The target is an ECs1072 family phage-associated protein from Enterobacterales. Its site spans several helices and the loops beside them, mixing aromatic side chains with polar and charged ones.

Target sequence: MEISLSKYYGLFTNTYNNVLKTLKLEAHEISWRSDKQNYLSERTLNIFKLDLLLFGYKQENDPHRLILKGKNALVSYLVNNKKIPFGDAKNITLADALILLSGELRELKVSDEIMSQLKQGDFNFNDYHSLEFVFQYPGYQDDEWDPDLWDKRLLK

Starting binder, a 91-residue helical minibinder: SEKEAEIKRAFDIAAALKKIRDDESASDEKIFQSAVKIVKDNPEVFFPDESVEEGLQRMRDLYREKGVSARSIIMQYVRRPFLVIYEVESQ

This is the structural model for those sequences.
């Protein structure tokens, strides 16, 4: 399946809005070229990468979504690829899933074309090193992630 | 095709907003007024579910009442034309 750059942008923006809502941030509170803009873009990118990883996994292993829809794809991935017992994987939080998958997500390369599209839409992915800035926000919360988003938008 | 024309128009709107945002020589007020003109001229993209007057007032309130910089306002508004492209391509 070929996914257009504008579809990637729409998917990213939807997740970004979920992140803002979960963190109780209004769009006007985020200044252009600010550290806050960069942090929220990077926070969203990790969830976007999770969706990208799981969408590829679903296309390979259950293209008709008879079993691996929604969070089931994450559960299956953790059981089969990280050897997590099913009972533990079934109830996993987004935060814990991102911990377990941090290596895979770090190695997953989002194409330069997609990243360029996101930057044109005013998301900002800069390097930053302040630990105090990182502590300003809570860890990942489940409401930041809609596990059905990509299937609802990409599968007709 | 009709879809290709609609996508091109949305891309051109986004490019125009980014050009205004990135003009380092322009004052914040000049950037804001230029952004208002682009948004006002394309109400179907920016205000599909409300009157143009209500939408523009909300945009002015961000700038004048909440003190949001013109470039930060453009950051929010540039997302609309890209979302239109996404919606058109999903049809």
């Amino acid at each position: 399946m070929e996914i257009s750059l504008s579809k990637y942008y729409g998917l990213f923006t939807n997740t970004y809005n979920n992140v803002l809502k979960t963190l109780k941030l209004e769009a006007h509170e985020i200044s252009w070229r600010s550290d806050k803009q960069n942090y929220l873009s990077e926070r969203t990118l990790n969830i976007f990468k999770l969706d990208l990883l799981l969408f590829g996994y679903k296309q390979e292993n259950d293209p008709h979504r008879l079993i691996l829809k929604g969070k089931n794809a994450l559960v299956s991935y953790l059981v089969n690829n990280k050897k997590i017992p099913f009972g533990d994987a079934k109830n996993i939080t987004l935060a814990d899933a991102l911990i377990l998958l941090s290596g895979e997500l770090r190695e997953l390369k989002v194409s330069d074309e997609i990243m360029s599209q996101l930057k044109q839409g005013d998301f900002n992915f800069n390097d930053y090193h302040s630990l105090e800035f990182v502590f300003q926000y809570p860890g990942y919360q489940d409401d930041e992630w809609d596990p059905d988003l990509w299937d609802k938008r990409l599968l007709k | 095709s009709e879809k290709e024309a609609e996508i091109k128009r949305a891309f051109d709107i986004a490019a125009a907003l980014k050009k205004i945002r990135d003009d380092e020589s322009a004052s914040d007020e000049k950037i804001f007024q230029s952004a208002v003109k682009i948004v006002k001229d394309n109400p179907e993209v920016f205000f599909p579910d409300e009157s143009v007057e209500e939408g523009l007032q909300r945009m002015r309130d961000l700038y004048r009442e909440k003190g949001v910089s013109a470039r930060s306002i453009i950051m929010q508004y540039v997302r609309r034309p890209f979302l239109v492209i996404y919606e058109v391509e999903s049809q």

The binder's fourth helix lies along the site, running from target Trp32 and Asp122, past Tyr9, to Lys7 and Arg153. Its first and third helices add contacts alongside. Every structure here is computed rather than measured, so read each effect on binding as a prediction. Each round is compared with the reference, the best design so far.

## Round 1: Val78 and Arg79

Say we engineer p.Val78Thr/p.Arg79Ser into the binder. Gain, loss, or no real change in binding? A large predicted loss.

In the reference, binder Val78 rests against target Gly121 and Asp122, while Arg79 reaches target Tyr9, Tyr16 and Phe123. The variant cannot be placed reliably on the target. Serine is probably too short to reach those rings, though making position 78 polar may also cost something.

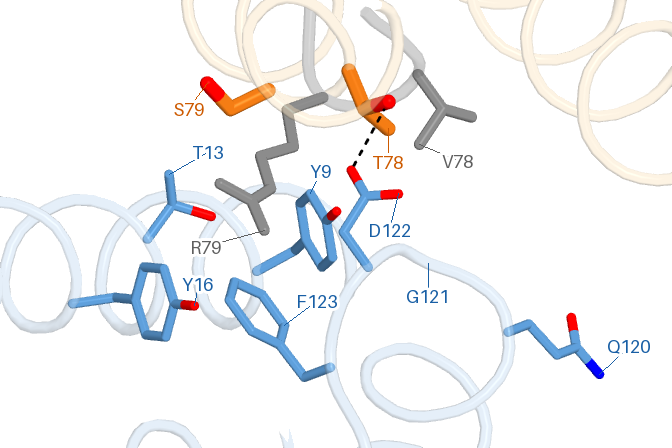
The p.Val78Thr/p.Arg79Ser mutations near target Tyr9, Tyr16, Asp122 and Phe123, with old side chains gray, new ones orange and target residues blue. Only one of the repeated predictions is pictured each time, with dashes for its possible hydrogen bonds; the text counts only contacts that most of the models share.

## Round 2: Asp22 and Phe82

Does p.Asp22Gly/p.Phe82His weaken or strengthen binding? Neither; predicted binding holds steady, and the reference stays.

Binder Asp22 only grazes target Trp32, so glycine gives up little. Binder Phe82 lies against target Tyr9, Gln117 and Gln120; histidine keeps Tyr9 and hydrogen-bonds to Gln117. That bond may offset the lost packing, which includes binder Arg79's contact with target Tyr16.

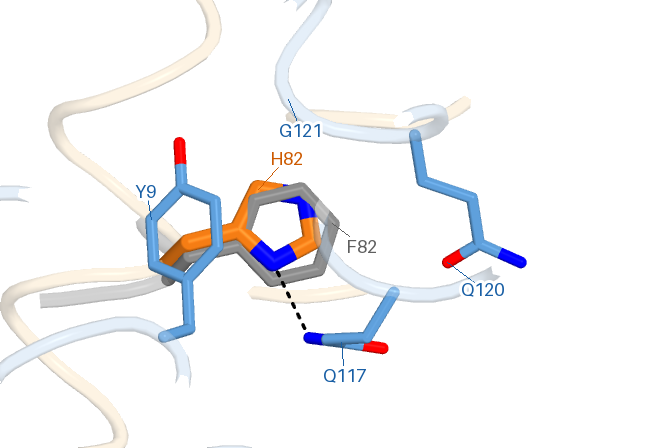
The p.Phe82His mutation beside target Tyr9, Gln117 and Gln120.

## Round 3: Glu44 and Tyr86

True or false: the p.Glu44Asp/p.Tyr86Asp variant binds less tightly than the reference. False; it is predicted to bind far more tightly, and both mutations carry forward.

Binder Tyr86 touches target Ser6, Lys7 and Gly10 and hydrogen-bonds to Arg153. Aspartate keeps only Ser6 and Lys7, but binder Leu83 now meets target Tyr9, and Ser90 hydrogen-bonds to target Lys7. A negative charge plausibly suits this basic patch. Position 44 makes no lasting target contact either way, though its share is not isolated.

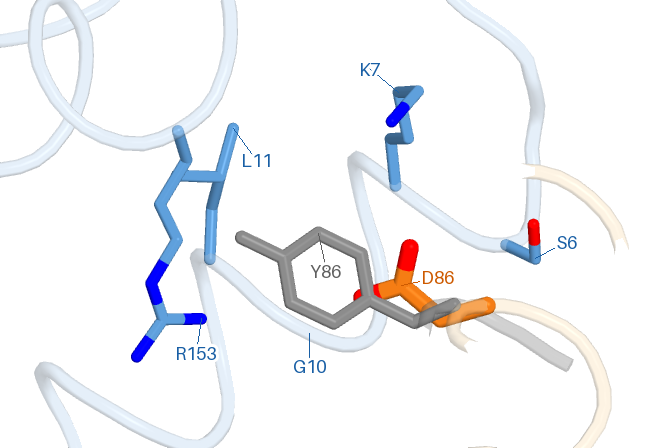
The p.Tyr86Asp mutation beside target Ser6, Lys7, Gly10 and Arg153.

## Round 4: Arg21 and Ile85

Does p.Arg21Lys/p.Ile85Tyr help or hurt? It hurts predicted binding badly.

Binder Arg21 lies against target Trp32 and forms a salt bridge with Asp122, while Ile85 touches target Ser6. No dependable complex emerges for the variant. Lysine keeps the charge but lacks arginine's flat guanidinium group, and tyrosine may crowd Ser6. Either could be responsible.

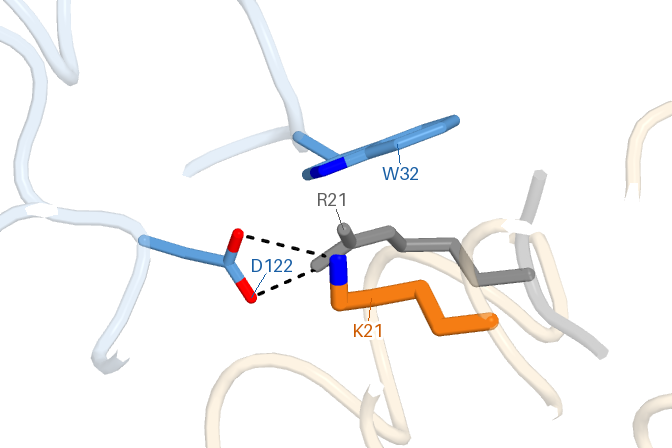
The p.Arg21Lys mutation beside target Trp32 and Asp122.

## Round 5: Val68 and Gln76

After p.Val68Gln/p.Gln76Phe, how well does this binder bind? Probably far less well, according to the prediction.

Binder position 68, in a loop, goes from brushing target His28 to hydrogen-bonding with its backbone. Position 76 touches target Ala27 as either glutamine or phenylalanine. These contacts do not explain the loss, and they show that an added hydrogen bond is no guarantee of improvement.

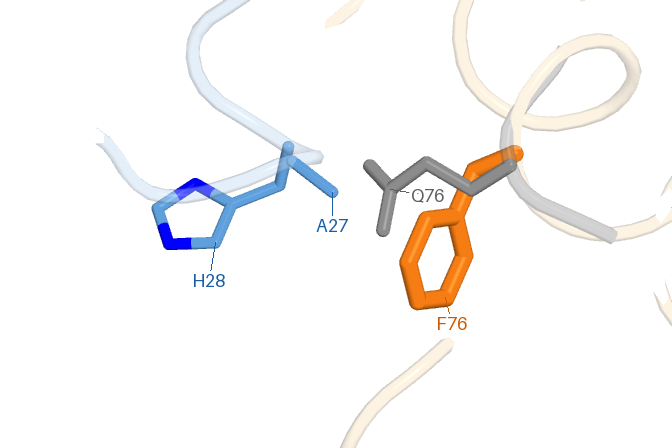
The p.Gln76Phe mutation beside target Ala27 and His28.

## Round 6: Arg71 and Phe82

Say we introduce p.Arg71Val/p.Phe82Leu. Gain, loss, or no real change? A large loss in computed binding.

Binder position 71 still touches target Trp32. Leu82, however, keeps only target Tyr9, where phenylalanine also covers Gln117, Gln120 and Gly121. Binder Met75 loses target Ile30 and Gln37, although Arg79 gains Asp122. Since histidine is tolerated at 82, a flat ring may matter there, but losing Arg71 could contribute too.

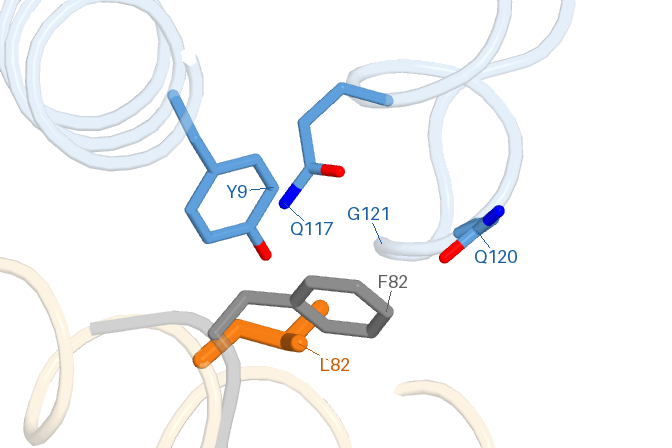
The p.Phe82Leu mutation beside target Tyr9, Gln117, Gln120 and Gly121.

## Round 7: Val68 and Met75

Does p.Val68Gln/p.Met75Leu weaken or strengthen binding? It sharply weakens predicted binding.

Binder Val68 only skims target His28, but Met75 nestles among target Ile30, Trp32, Gln37 and Asp122. The variant finds no convincing position. Branched leucine may fit poorly where flexible methionine sits, although Gln68 also appears in round 5's loss and remains a suspect.

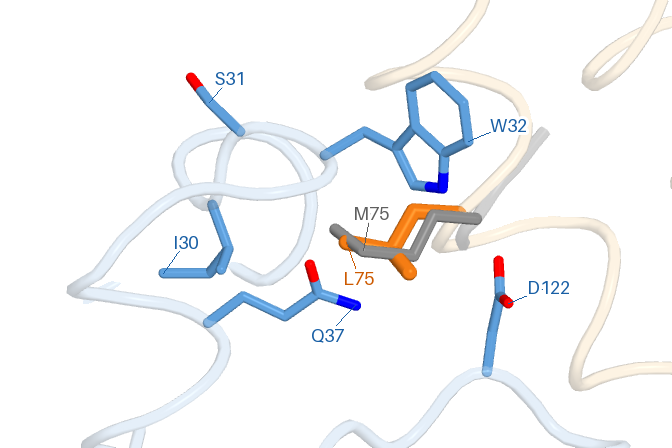
The p.Met75Leu mutation among target Ile30, Trp32, Gln37 and Asp122.

## Round 8: Pro43 and Asp86

True or false: p.Pro43Ala/p.Asp86Leu loosens binding relative to the reference. True, and by a wide predicted margin.

Binder Pro43 has no stable contact with the target, whereas Asp86 meets target Ser6 and Lys7. The variant's placement is too uncertain to read contacts from. Leucine offers this polar patch neither a charge nor a side-chain hydrogen bond, which may explain the loss.

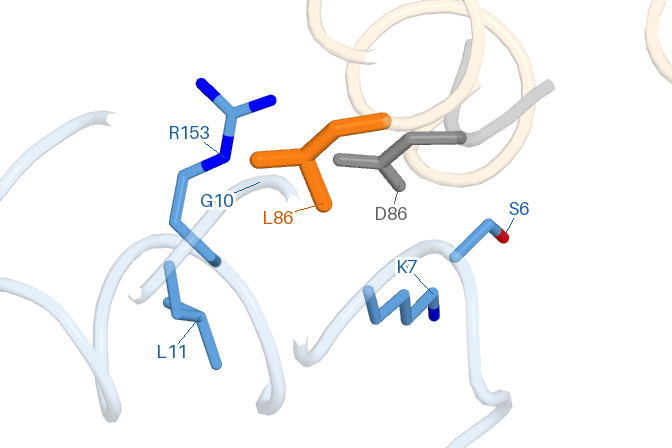
The p.Asp86Leu mutation beside target Ser6, Lys7 and Arg153.

## Round 9: Lys66 and Met75

Does p.Lys66Tyr/p.Met75Ser help or hurt? It hurts modeled binding greatly.

Binder position 66 stays against target His28. Ser75 keeps target Trp32 and hydrogen-bonds to Asp122, but lacks methionine's reach to Ile30 and Gln37. Binder Arg79 also loses its hydrogen bond to the Asp122 backbone. A small polar residue may underfill this space, though Tyr66 cannot be ruled out.

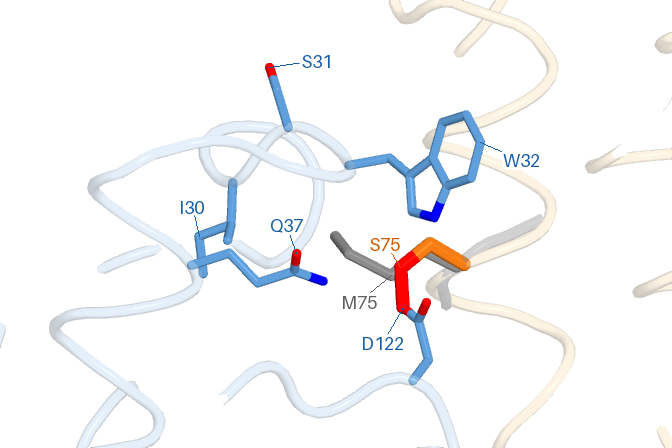
The p.Met75Ser mutation among target Ile30, Trp32, Gln37 and Asp122.

## Round 10: Ser72 and Met75

After p.Ser72Tyr/p.Met75Lys, how well does the binder hold on? The prediction says far less well than before.

Binder Ser72 touches target Ser31 and hydrogen-bonds to the Trp32 backbone, next to the space that binder Met75 fills. The variant has no reliable binding arrangement. Tyrosine may be too bulky for that close approach, and lysine would put a charge where methionine packs.

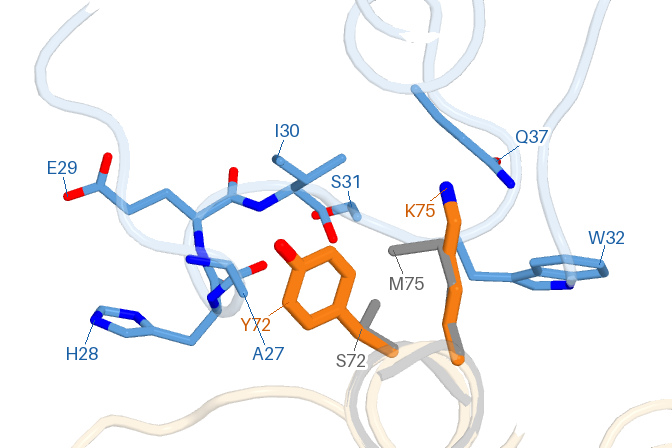
The p.Ser72Tyr/p.Met75Lys variant laid onto the reference pose, near target Ile30, Ser31, Trp32 and Gln37.

## Round 11: Val68 and Val78

Say we build in p.Val68Ala/p.Val78Ala. Gain, loss, or no real change? A large loss is predicted.

Binder position 68 grazes target His28 as before, but Ala78 loses valine's contact with target Asp122. Nearby, binder Arg79 loses its bond to the Asp122 backbone, and Phe82 leaves target Gly121. Valine may therefore help seat its neighbors against this target loop.

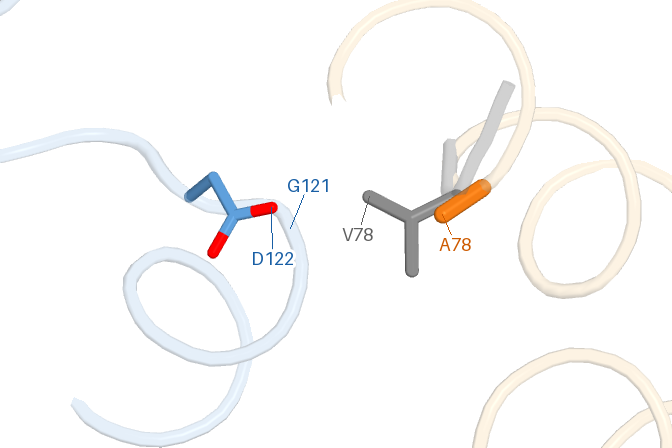
The p.Val78Ala mutation beside target Gly121 and Asp122.

## Round 12: Arg21 and Gln76

Does p.Arg21Ile/p.Gln76Ile weaken or strengthen binding? It is expected to weaken it greatly.

Binder Ile21 keeps target Trp32 but cannot make arginine's salt bridge to Asp122. Binder Lys18 picks up that pairing and gives up its bond to the target Gln120 backbone. Val78 shifts from target Asp122 to Gly121, and Arg79 loses its bond to the Asp122 backbone. Ile76 keeps target Ala27 and adds His28. The rearrangement around Asp122 is a plausible cause, though both variants with a hydrophobic residue at 76 fare poorly.

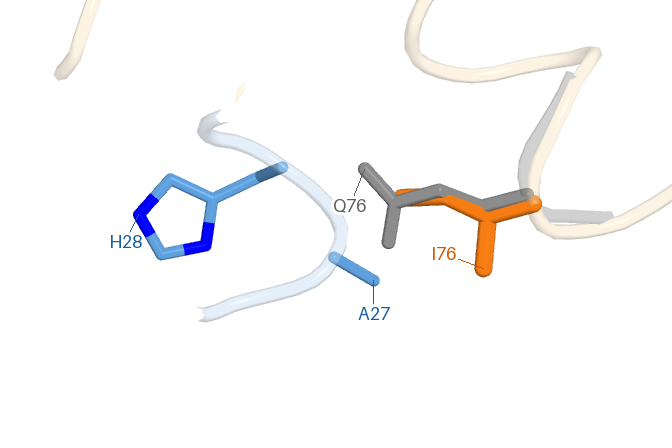
The p.Gln76Ile mutation beside target Ala27 and His28.

## Round 13: Phe11 and Ser90

True or false: the p.Phe11Tyr/p.Ser90Asp variant binds less tightly than the reference. False; its predicted binding is tighter, and it becomes the reference.

Binder Phe11 only brushes target Gln117 and Gln120, whereas tyrosine hydrogen-bonds to Gln117. At binder position 90, a hydrogen bond to target Lys7 becomes a salt bridge, and Val78 also gains target Gly121. Both mutations pair with complementary groups, so either or both may supply the gain.

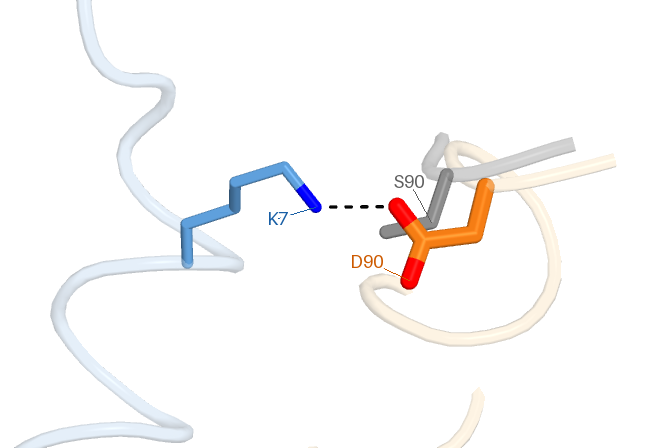
The p.Ser90Asp mutation beside target Lys7.

## Round 14: Pro43 and Val68

Does p.Pro43Ala/p.Val68Ala help or hurt? Neither, in the prediction, so the reference stands.

Binder position 43 stays off the interface, and 68 still just skims target His28. With Ala68 tolerated here, p.Val78Ala becomes the likelier cause of the loss in round 11.

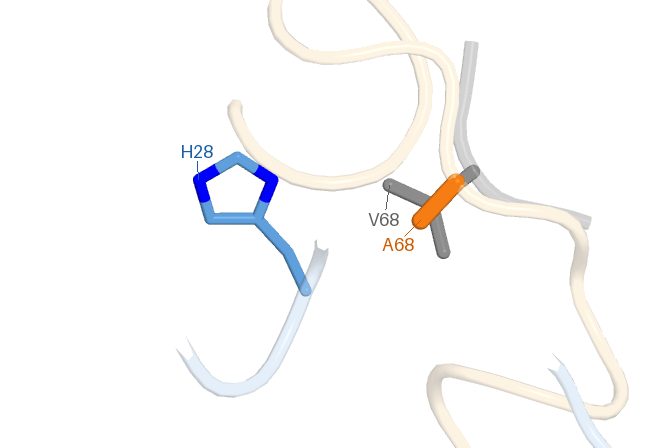
The p.Val68Ala mutation beside target His28.

## Round 15: Arg79 and Asp90

After p.Arg79Leu/p.Asp90Gly, how well does this binder bind? Far less well, by the computed result.

Binder Arg79 lies among target Tyr9, Tyr16 and Phe123 and hydrogen-bonds to the backbone of Gly121 and Asp122, while Asp90 pairs with target Lys7. The variant settles into no trustworthy pose. Leucine cannot supply those hydrogen bonds, and glycine removes the charge and may loosen the helix end.

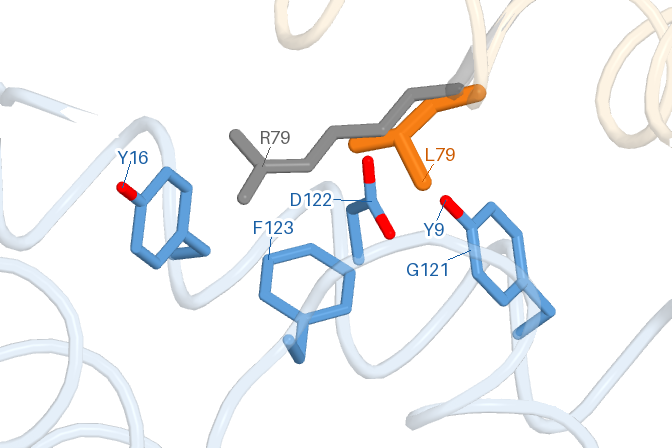
The p.Arg79Leu mutation laid onto the reference pose, near target Tyr9, Tyr16, Asp122 and Phe123.

## Round 16: Pro81 and Asp86

Say we engineer p.Pro81Ala/p.Asp86Tyr into the binder. Gain, loss, or no real change? No real change is predicted, and we keep the reference.

Binder Asp86 by now forms salt bridges with target Lys7 and Arg153. Tyrosine keeps Ser6 and trades those bridges for packing against Lys7 and Gly10 and a hydrogen bond to Arg153. Binder Asp90 loses its Lys7 bridge, and Arg79 shifts from target Tyr9 and Gly121 toward Tyr16 and Asp122. Position 81 makes no steady contact. Given round 3, either aspartate's advantage depends on its surroundings or Ala81 offsets its removal.

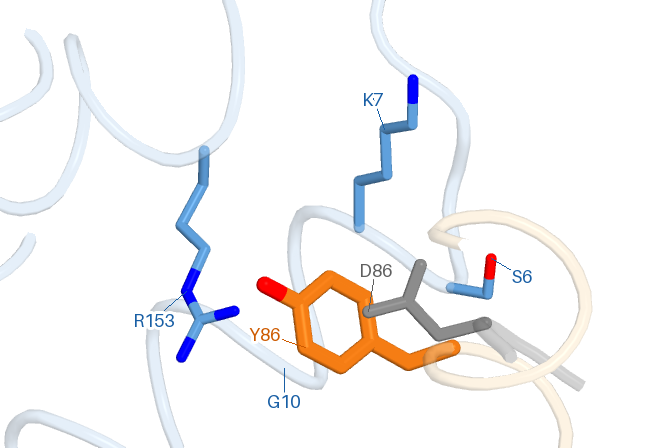
The p.Asp86Tyr mutation beside target Ser6, Lys7, Gly10 and Arg153.

## Round 17: Arg79 and Asp90 again

Does p.Arg79Phe/p.Asp90Ser weaken or strengthen binding? It weakens predicted binding severely.

The variant cannot be positioned with confidence. Serine gives up binder Asp90's salt bridge to target Lys7, but earlier references dock with Ser90, so suspicion falls on 79. Phenylalanine might pack among the target's rings, yet it cannot replace arginine's bonds to the target backbone.

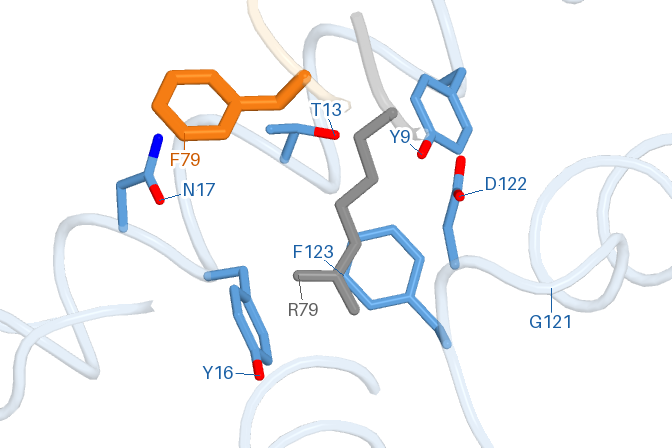
The p.Arg79Phe mutation among target Tyr9, Tyr16, Asp122 and Phe123.

## Round 18: Pro43 and Pro81

True or false: the p.Pro43Ala/p.Pro81Ala variant binds less tightly than the reference. False; it is predicted to bind more tightly, and both mutations are kept.

Neither binder position holds a target contact before or after. Binder Arg79 gains a hydrogen bond to target Tyr16 and packing against Asp122, while losing Tyr9 and its bond to the Gly121 backbone. The same shift brings no gain in round 16, so contacts alone do not explain this one. Proline interrupts helical hydrogen bonding, and alanine may steady the second and fourth helices.

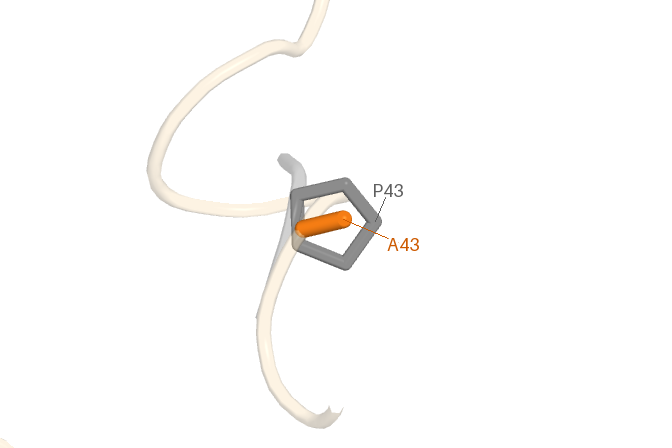
The p.Pro43Ala mutation, with no target residue close enough to draw.

## The best design

The round 18 variant is the best overall and is predicted to bind far better than the start, with a confidently modeled interface. It carries p.Phe11Tyr/p.Pro43Ala/p.Glu44Asp/p.Pro81Ala/p.Tyr86Asp/p.Ser90Asp.

Final sequence: SEKEAEIKRAYDIAAALKKIRDDESASDEKIFQSAVKIVKDNADVFFPDESVEEGLQRMRDLYREKGVSARSIIMQYVRRAFLVIDEVEDQ

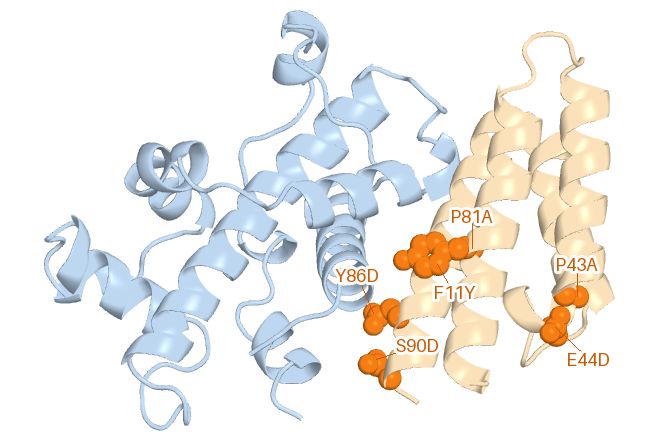
The whole final complex, with the target pale blue, the binder pale orange and side chains that differ from the start as orange spheres.

## What does this target want?

Because the mutations come in pairs, preferences at single positions are inferences. The predictions favor a fourth helix that carries most of the interface: flexible Met75 against target Trp32 and Gln37, Val78 against Gly121 and Asp122, Arg79 reaching Tyr16, Phe123 and the loop backbone, and a flat ring at 82 against Tyr9. They also favor keeping binder Arg21 paired with target Asp122, small Ser72 beside the Trp32 backbone, and glutamine at 76.

Toward the edges, they favor binder Tyr11 bonding to target Gln117, and aspartates at 86 and 90 facing target Lys7 and Arg153, although tyrosine can serve at 86 alongside Ala81. Away from the interface, they favor replacing the prolines at 43 and 81 together with alanine.

The predictions argue against replacing binder Arg21, Met75 or Arg79, even with the similar-looking lysine at 21 or leucine at 75. They also disfavor a smaller or more polar residue at 78, glutamine at 68, and leucine at 82 or 86.